The binder covers a surface of the Pseudomonas cyclic-phosphate processing Receiver domain-containing protein that runs from a helix, across several strands, to the neighbouring loops.

Target sequence: MKVFLDDERPTPDGWIRAYWLDEVISLLLTGSVRLLSLDHDLGDDQRGTGYDVILWIEREVALNGFSPPTILIHSANPAAAQRMNAGVESVLRLVSESAKNLEVINERNGLWR

Starting minibinder, 75 residues: PSDLELFEDFIDAVRAGNSVKITRFVIKYQKDPEFVKLLEQLIDAHDAGDEKEFQKVVEKMKKQYLKLVKRMRAQ

Structure prediction before any mutation:
């Protein structure tokens, strides 16, 4: 499943359009999203932005071990895109830290009898 | 590591379904519409089990990747 979060741009062929944060969250919870492409501005900031999707993913990685999809940012606003890219880097760091911690635990288990 | 070694590691990540490694690689090139289109085709071919199409897209994507890397170094 390929999910395109945008309120204006034409949806690319073979992608599913999501318009709002809650729609993307519902799709992510299926576990079937392979590619996620995010705009920032969705026309009503009170219903969330593309950045809020990244924050939701970060929280779910941290709390529940959620496995993120491949994440793309297609915002034309340079400041928004930079902020969203930084949020994605934070998500990737969290996933890597979880993997590193598992390696340390496995090494200690080899020492316990 | 060479540019081709980084690309091959990316292809290995696609075969493994390692979305973290895939995202880390593609974030640098995602402004190029052709690169993104090739990424879609690559993942679609992988998920469909279409090895012939997968290899065809790998070759196209390698050419586009090397073009983008050369452009970035020229800046």
């Amino acid at each position: 499943m390929k999910v395109f979060l945008d309120d204006e741009r034409p949806t690319p062929d073979g992608w599913i359009r999501a318009y709002w944060l809650d729609e993307v969250i519902s799709l992510l919870l299926t576990g079937s999203v392979r590619l996620l492409s995010l705009d920032h501005d969705l026309g009503d900031d009170q219903r969330g932005t593309g950045y809020d999707v990244i924050l939701w993913i970060e929280r779910e990685v941290a709390l529940n071990g959620f496995s993120p999809p491949t994440i793309l940012i297609h915002s034309a606003n340079p400041a928004a895109a930079q902020r969203m890219n930084a949020g994605v880097e934070s998500v990737l760091r969290l996933v890597s830290e979880s993997a590193k911690n598992l390696e340390v635990i496995n090494e200690r288990n080899g020492l316990w009898r | 590591p060479s540019d081709l070694e980084l690309f091959e590691d990316f292809i290995d990540a696609v075969r493994a379904g390692n979305s973290v490694k895939i995202t880390r690689f593609v974030i640098k090139y995602q402004k190029d519409p052709e690169f993104v289109k090739l990424l879609e085709q690559l993942i679609d071919a992988h998920d469909a089990g279409d090895e012939k199409e997968f290899q065809k897209v790998v070759e196209k994507m390698k050419k586009q990747y090397l073009k983008l890397v050369k452009r970035m170094r020229a800046q």

All structures described here, and every gain, loss or neutral effect, are estimated by computation rather than measured.

At the start, binder helix 2 lies against the target helix spanning N85 to S96 and the segment from P68 to I71. Binder Q30, in the following loop, reaches target L72, I73 and N85, while binder helix 3 faces target K2, W15, R34, L35 and L72. Each design changes the best binder so far, the incumbent, and is compared with it.

R24D+L39F leaves predicted binding about the same. Binder F39 reaches target L35 and T70 in addition to L72, but D24, though still against target L92, lacks the arginine's hydrogen bond to S96. The salt bridge from binder E40 to target K2 also disappears. Gains and losses may cancel, and the starting design remains the incumbent.

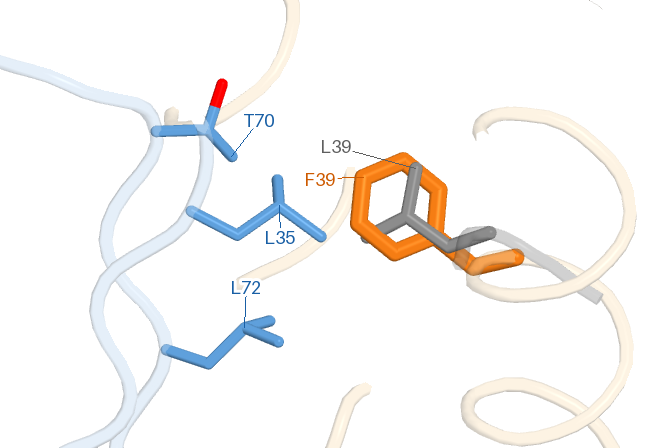
L39F beside target L35, T70 and L72, with the old side chain in gray, the new one in orange and target residues in blue. These views use one predicted model apiece and draw its polar contacts as dashes; the discussion ignores those that don't recur across predictions.

S19Q+V20L is expected to be a much weaker binder. Position 19 trades its hydrogen bond to the target P68 backbone for bonds to T70, and binder Q30 loses its bond to target N85. L20 meets target L92 and V95 as valine does. The larger side chains may fit poorly here, although their effects cannot be separated.

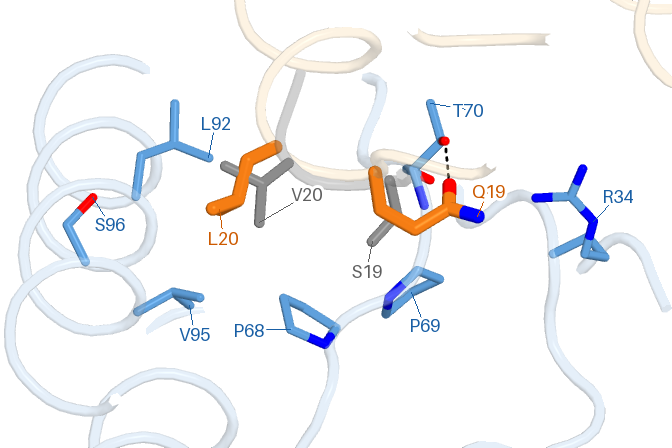
S19Q+V20L with target P68, P69, T70, L92 and V95.

I43L+D44N is predicted to destabilize the complex. Leucine preserves the contact with target L35, whereas neutral N44 gives up the salt bridge to target K2 and hardly reaches it. The missing charge is a plausible cause, but the altered shape at 43 may contribute.

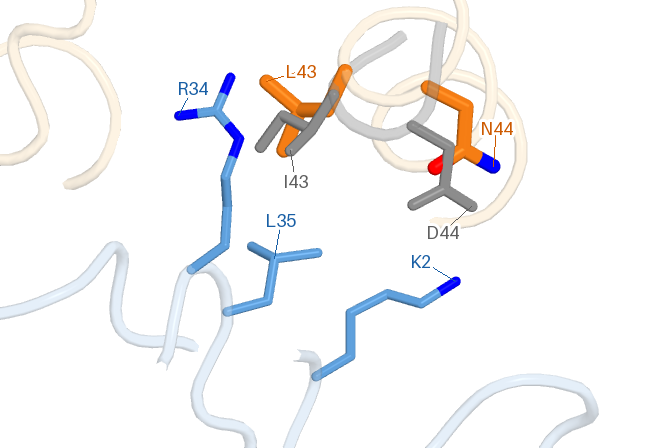
I43L+D44N near target K2, R34 and L35.

With L68V, the modelled interface is essentially unchanged, and the change is not kept. This position in binder helix 4 makes no lasting target contact with either side chain.

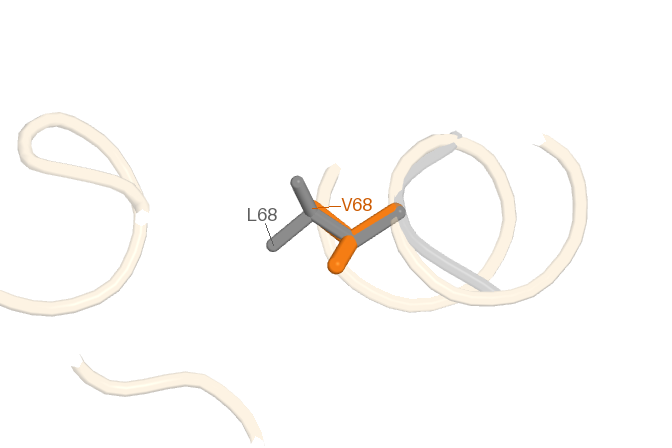
L68V, with no target residue close enough to draw.

E40K makes the modelled interface deteriorate. Lysine still rests against target W15 but loses the glutamate's hydrogen bond to it and the salt bridge to target K2. A positive charge probably suits this site poorly because it faces another lysine.

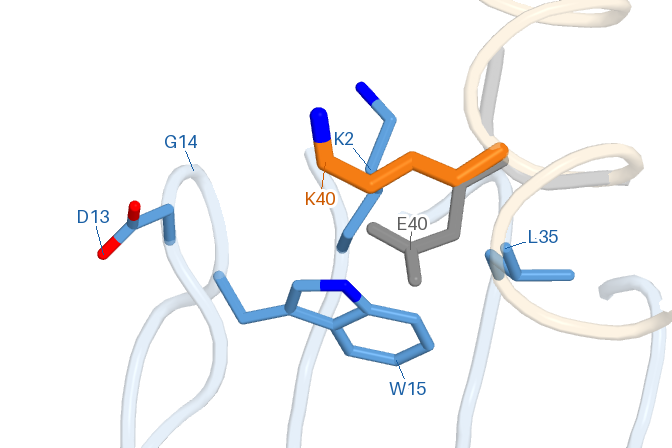
E40K among target K2, D13, W15 and L35.

E40K+D44G also yields a weaker predicted binder. Neither position now holds a steady target contact, so the salt bridges to target K2 are gone. Helix 2 contacts shift too: binder S19 loses its bond to target P68 and meets T70, while binder V20 exchanges target L92 for P68. This suggests that the acidic residues help position the whole binder.

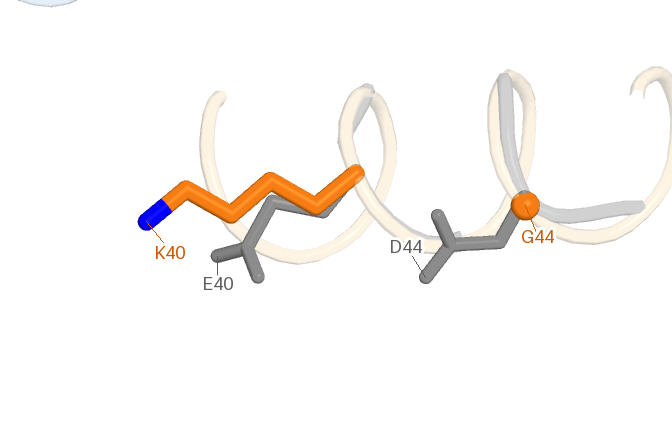
E40K+D44G, with the old binder laid onto the new pose and no target residue close enough to draw.

D47N is predicted to destabilize the complex. The aspartate in helix 3 forms a salt bridge with target R34, which asparagine only grazes. Because the side chains are similar in size, charge is the likely difference.

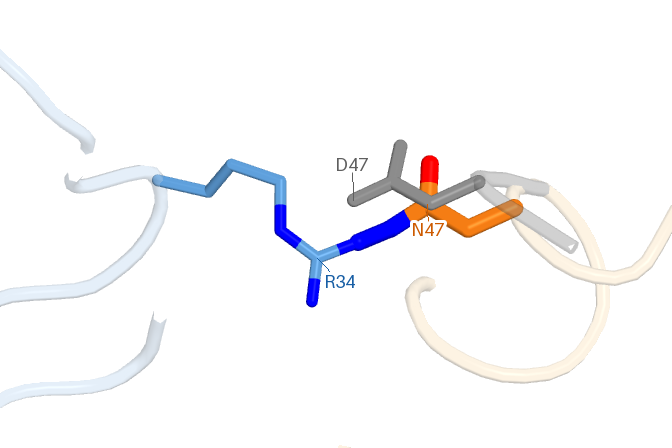
D47N beside target R34.

With I27M+H46D, the modelled interface improves, and this design becomes the incumbent. Binder M27 keeps the packing against target N85 and V88 and extends it to E89. D46 forms a salt bridge with target R34, which histidine scarcely reaches, and binder I43 and D47 also settle against that arginine. Either change could account for the gain, which comes despite the loss of binder Q30's packing on target I73 and binder E40's bridge to target K2.

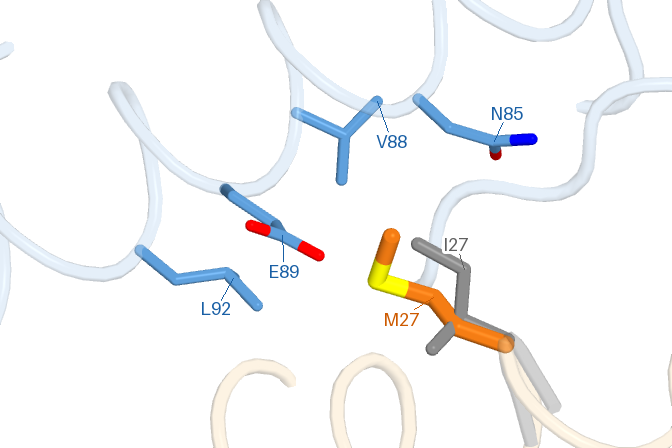
I27M with target N85, V88, E89 and L92.

L39S is predicted to destabilize the complex severely. The small, polar serine loses the leucine's contact with target L72, probably leaving a hydrophobic patch poorly covered. New packing between binder D44 and target K2 does not compensate.

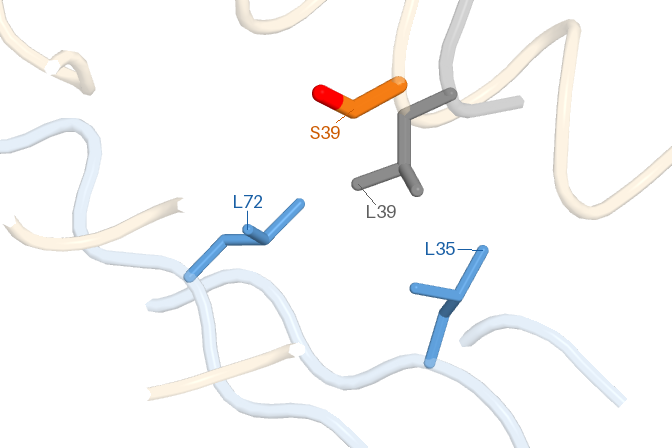
L39S near target L35 and L72.

Q30I+I43Q is expected to be a far weaker binder. Its placement on the target is too uncertain for new contacts to explain the result. In the incumbent, Q30 hydrogen-bonds to target N85 and the I73 backbone, and I43 lies against target R34 and L35. Swapping polar and nonpolar character plausibly disrupts both sites.

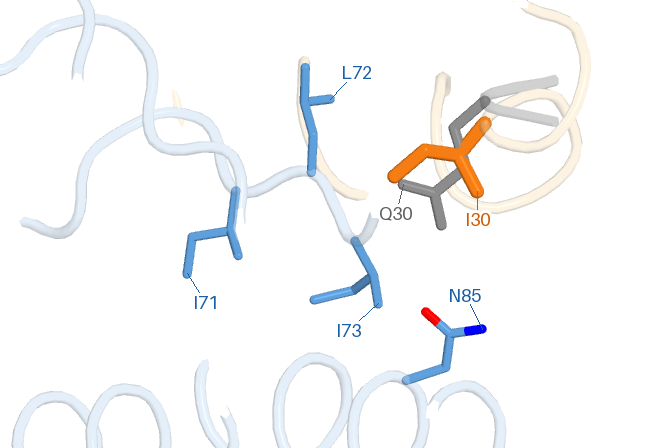
Q30I with target I71, L72, I73 and N85.

E40D is predicted to stabilize the complex and is carried forward. Aspartate restores the salt bridge to target K2 while keeping the hydrogen bond and packing with W15, so the shorter side chain may place its charge better. Elsewhere, the backbone of binder V14 in helix 1 gains a hydrogen bond to target R34, and binder T23 loses its packing against target I71.

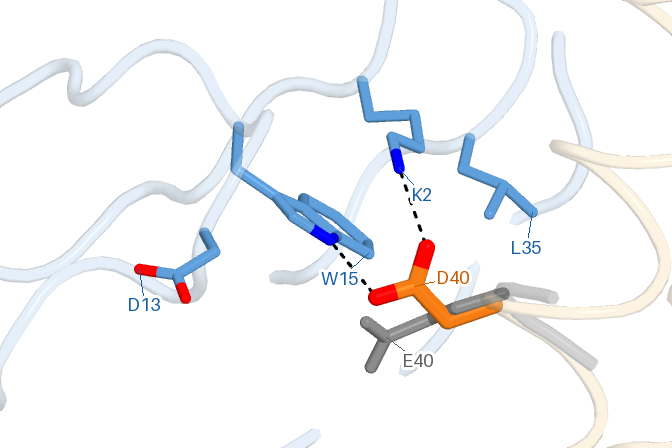
E40D among target K2, D13, W15 and L35.

L39F alone has no appreciable effect on predicted binding, and the incumbent stands. The ring again adds target L35 and T70 to the L72 contact, and binder T23 regains its packing on target I71. The contacts do not explain why this broader coverage brings no benefit.

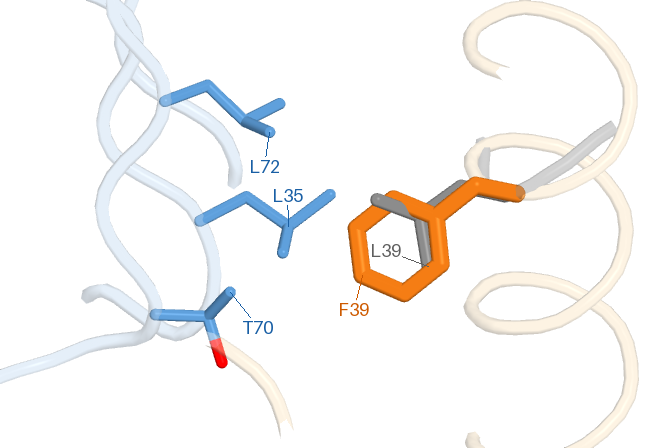
L39F beside target L35, T70 and L72.

V20A+I22Q+R24A+L39F is expected to be a stronger binder and replaces the incumbent. Both alanines largely withdraw from target L92, with A20 retaining target V95. Q22 adds a hydrogen bond to the existing contact with target T70, and F39 spans target L35, T70 and L72. Binder S19, T23 and Q30 gain packing on target T70, I71 and I73, respectively. Since L39F alone is neutral, the gain appears to need the helix 2 changes, perhaps in concert with the ring; smaller side chains may let that helix seat more closely.

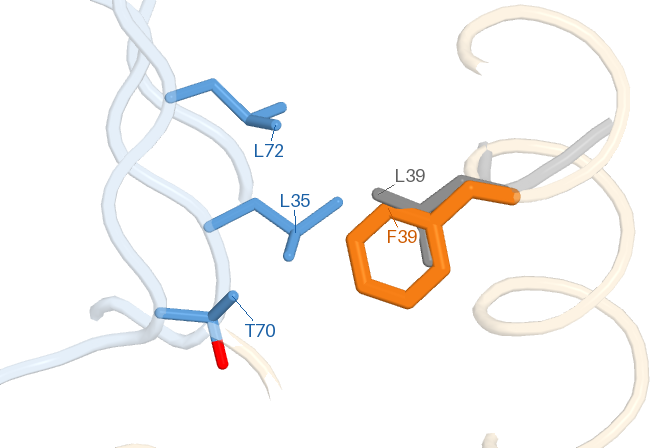
L39F with target L35, T70 and L72.

The modelled interface deteriorates sharply with S19Y+A24L+V26G+I43L. Y19 lies against target R34 and P69 without the serine's bond to P68, and G26 nearly abandons the valine's contact with target L72. Glycine may also loosen helix 2. Binder V14 loses its bond to target R34, and binder F39 leaves target L35. L24 gains packing on target L92 and L43 keeps the isoleucine's partners, but no single change can be blamed or cleared.

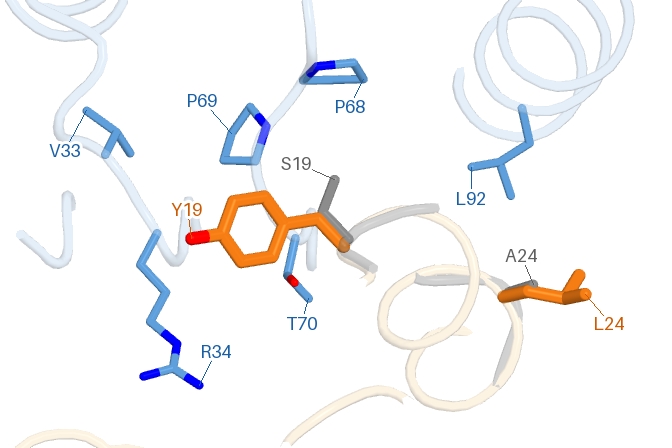
S19Y+A24L near target R34, P68, P69, T70 and L92.

Q22R+T23I+F39D+I43V is predicted to destabilize the complex greatly. D39 gives up almost all of the ring's packing and brings a charge to a largely nonpolar site. I23 retains target L92 and meets P68 and T70, but loses the threonine's bond to the target I71 backbone. R22 still bonds to target T70, and V43 still meets target R34 and L35, while binder V14 loses its hydrogen bond and binder S19 its packing. The changes at 23 and 39 are plausible causes, though neither is isolated.

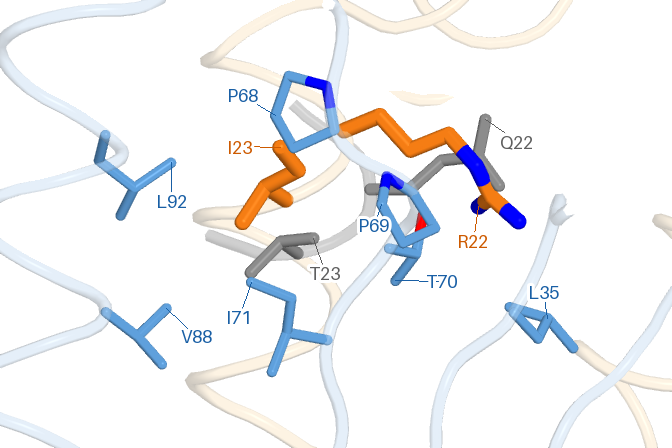
Q22R+T23I with target P68, T70, I71 and L92.

S19Y+A24L+F39Y+D40S is expected to be a weaker binder. Y19 again lacks the bond to the target P68 backbone, and L24 again reaches target L92. Y39 gains a hydrogen bond to target T70 but leaves L72, while S40 keeps the target W15 contacts and replaces the K2 salt bridge with a hydrogen bond. Binder V14 and Q22 lose their bonds to the target. The new contacts apparently fail to offset these combined losses.

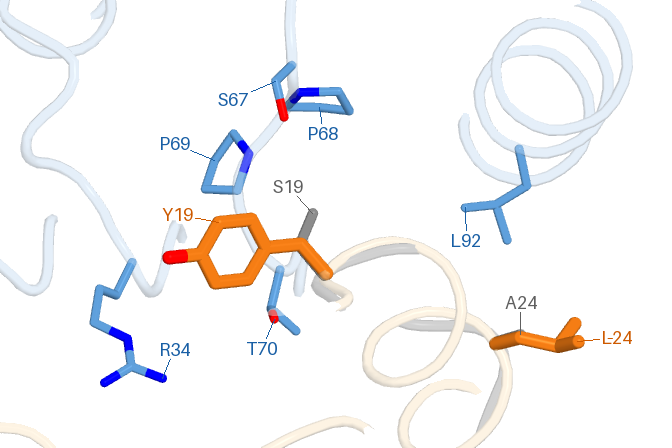
S19Y+A24L beside target R34, P68, P69, T70 and L92.

The best design overall carries V20A+I22Q+R24A+I27M+L39F+E40D+H46D and is expected to be a far stronger binder than the start. Its interface is predicted with confidence.

Final sequence: PSDLELFEDFIDAVRAGNSAKQTAFVMKYQKDPEFVKLFDQLIDADDAGDEKEFQKVVEKMKKQYLKLVKRMRAQ

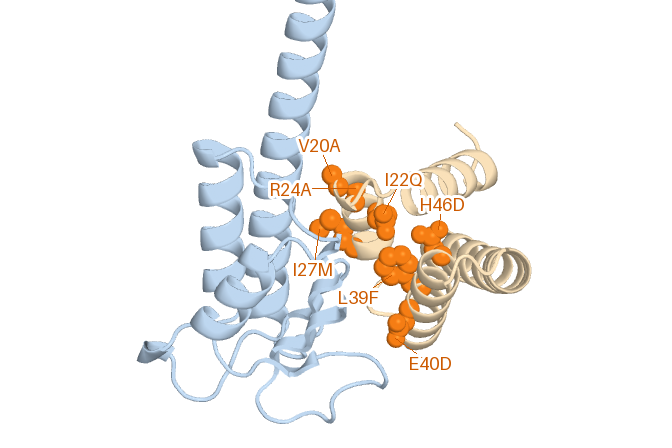
The final complex, with the target in pale blue, the binder in pale orange and side chains that differ from the start as orange spheres.

Against this target, the predictions favor a hydrophobic centre flanked by acidic residues and backbone-directed hydrogen bonds. At the centre, they favor leucine or phenylalanine at binder position 39 over target L72, with binder V26 and I43 alongside. On helix 3, they favor aspartates at 40 and 44 facing target K2, and at 46 and 47 facing target R34. Polar binder residues S19, Q22, T23 and Q30 bond to target P68, T70, I71 and I73, respectively, while small residues at 20 and 24 and methionine at 27 suit the target helix.

Single changes support the preferences at 39, 40 and 47; the others rest on combinations. The predictions disfavor neutralizing or reversing the acidic charges, placing small polar or charged residues at 39, and combinations that enlarge 19, put glycine at 26 or remove the hydrogen-bonding groups at 23 or 30.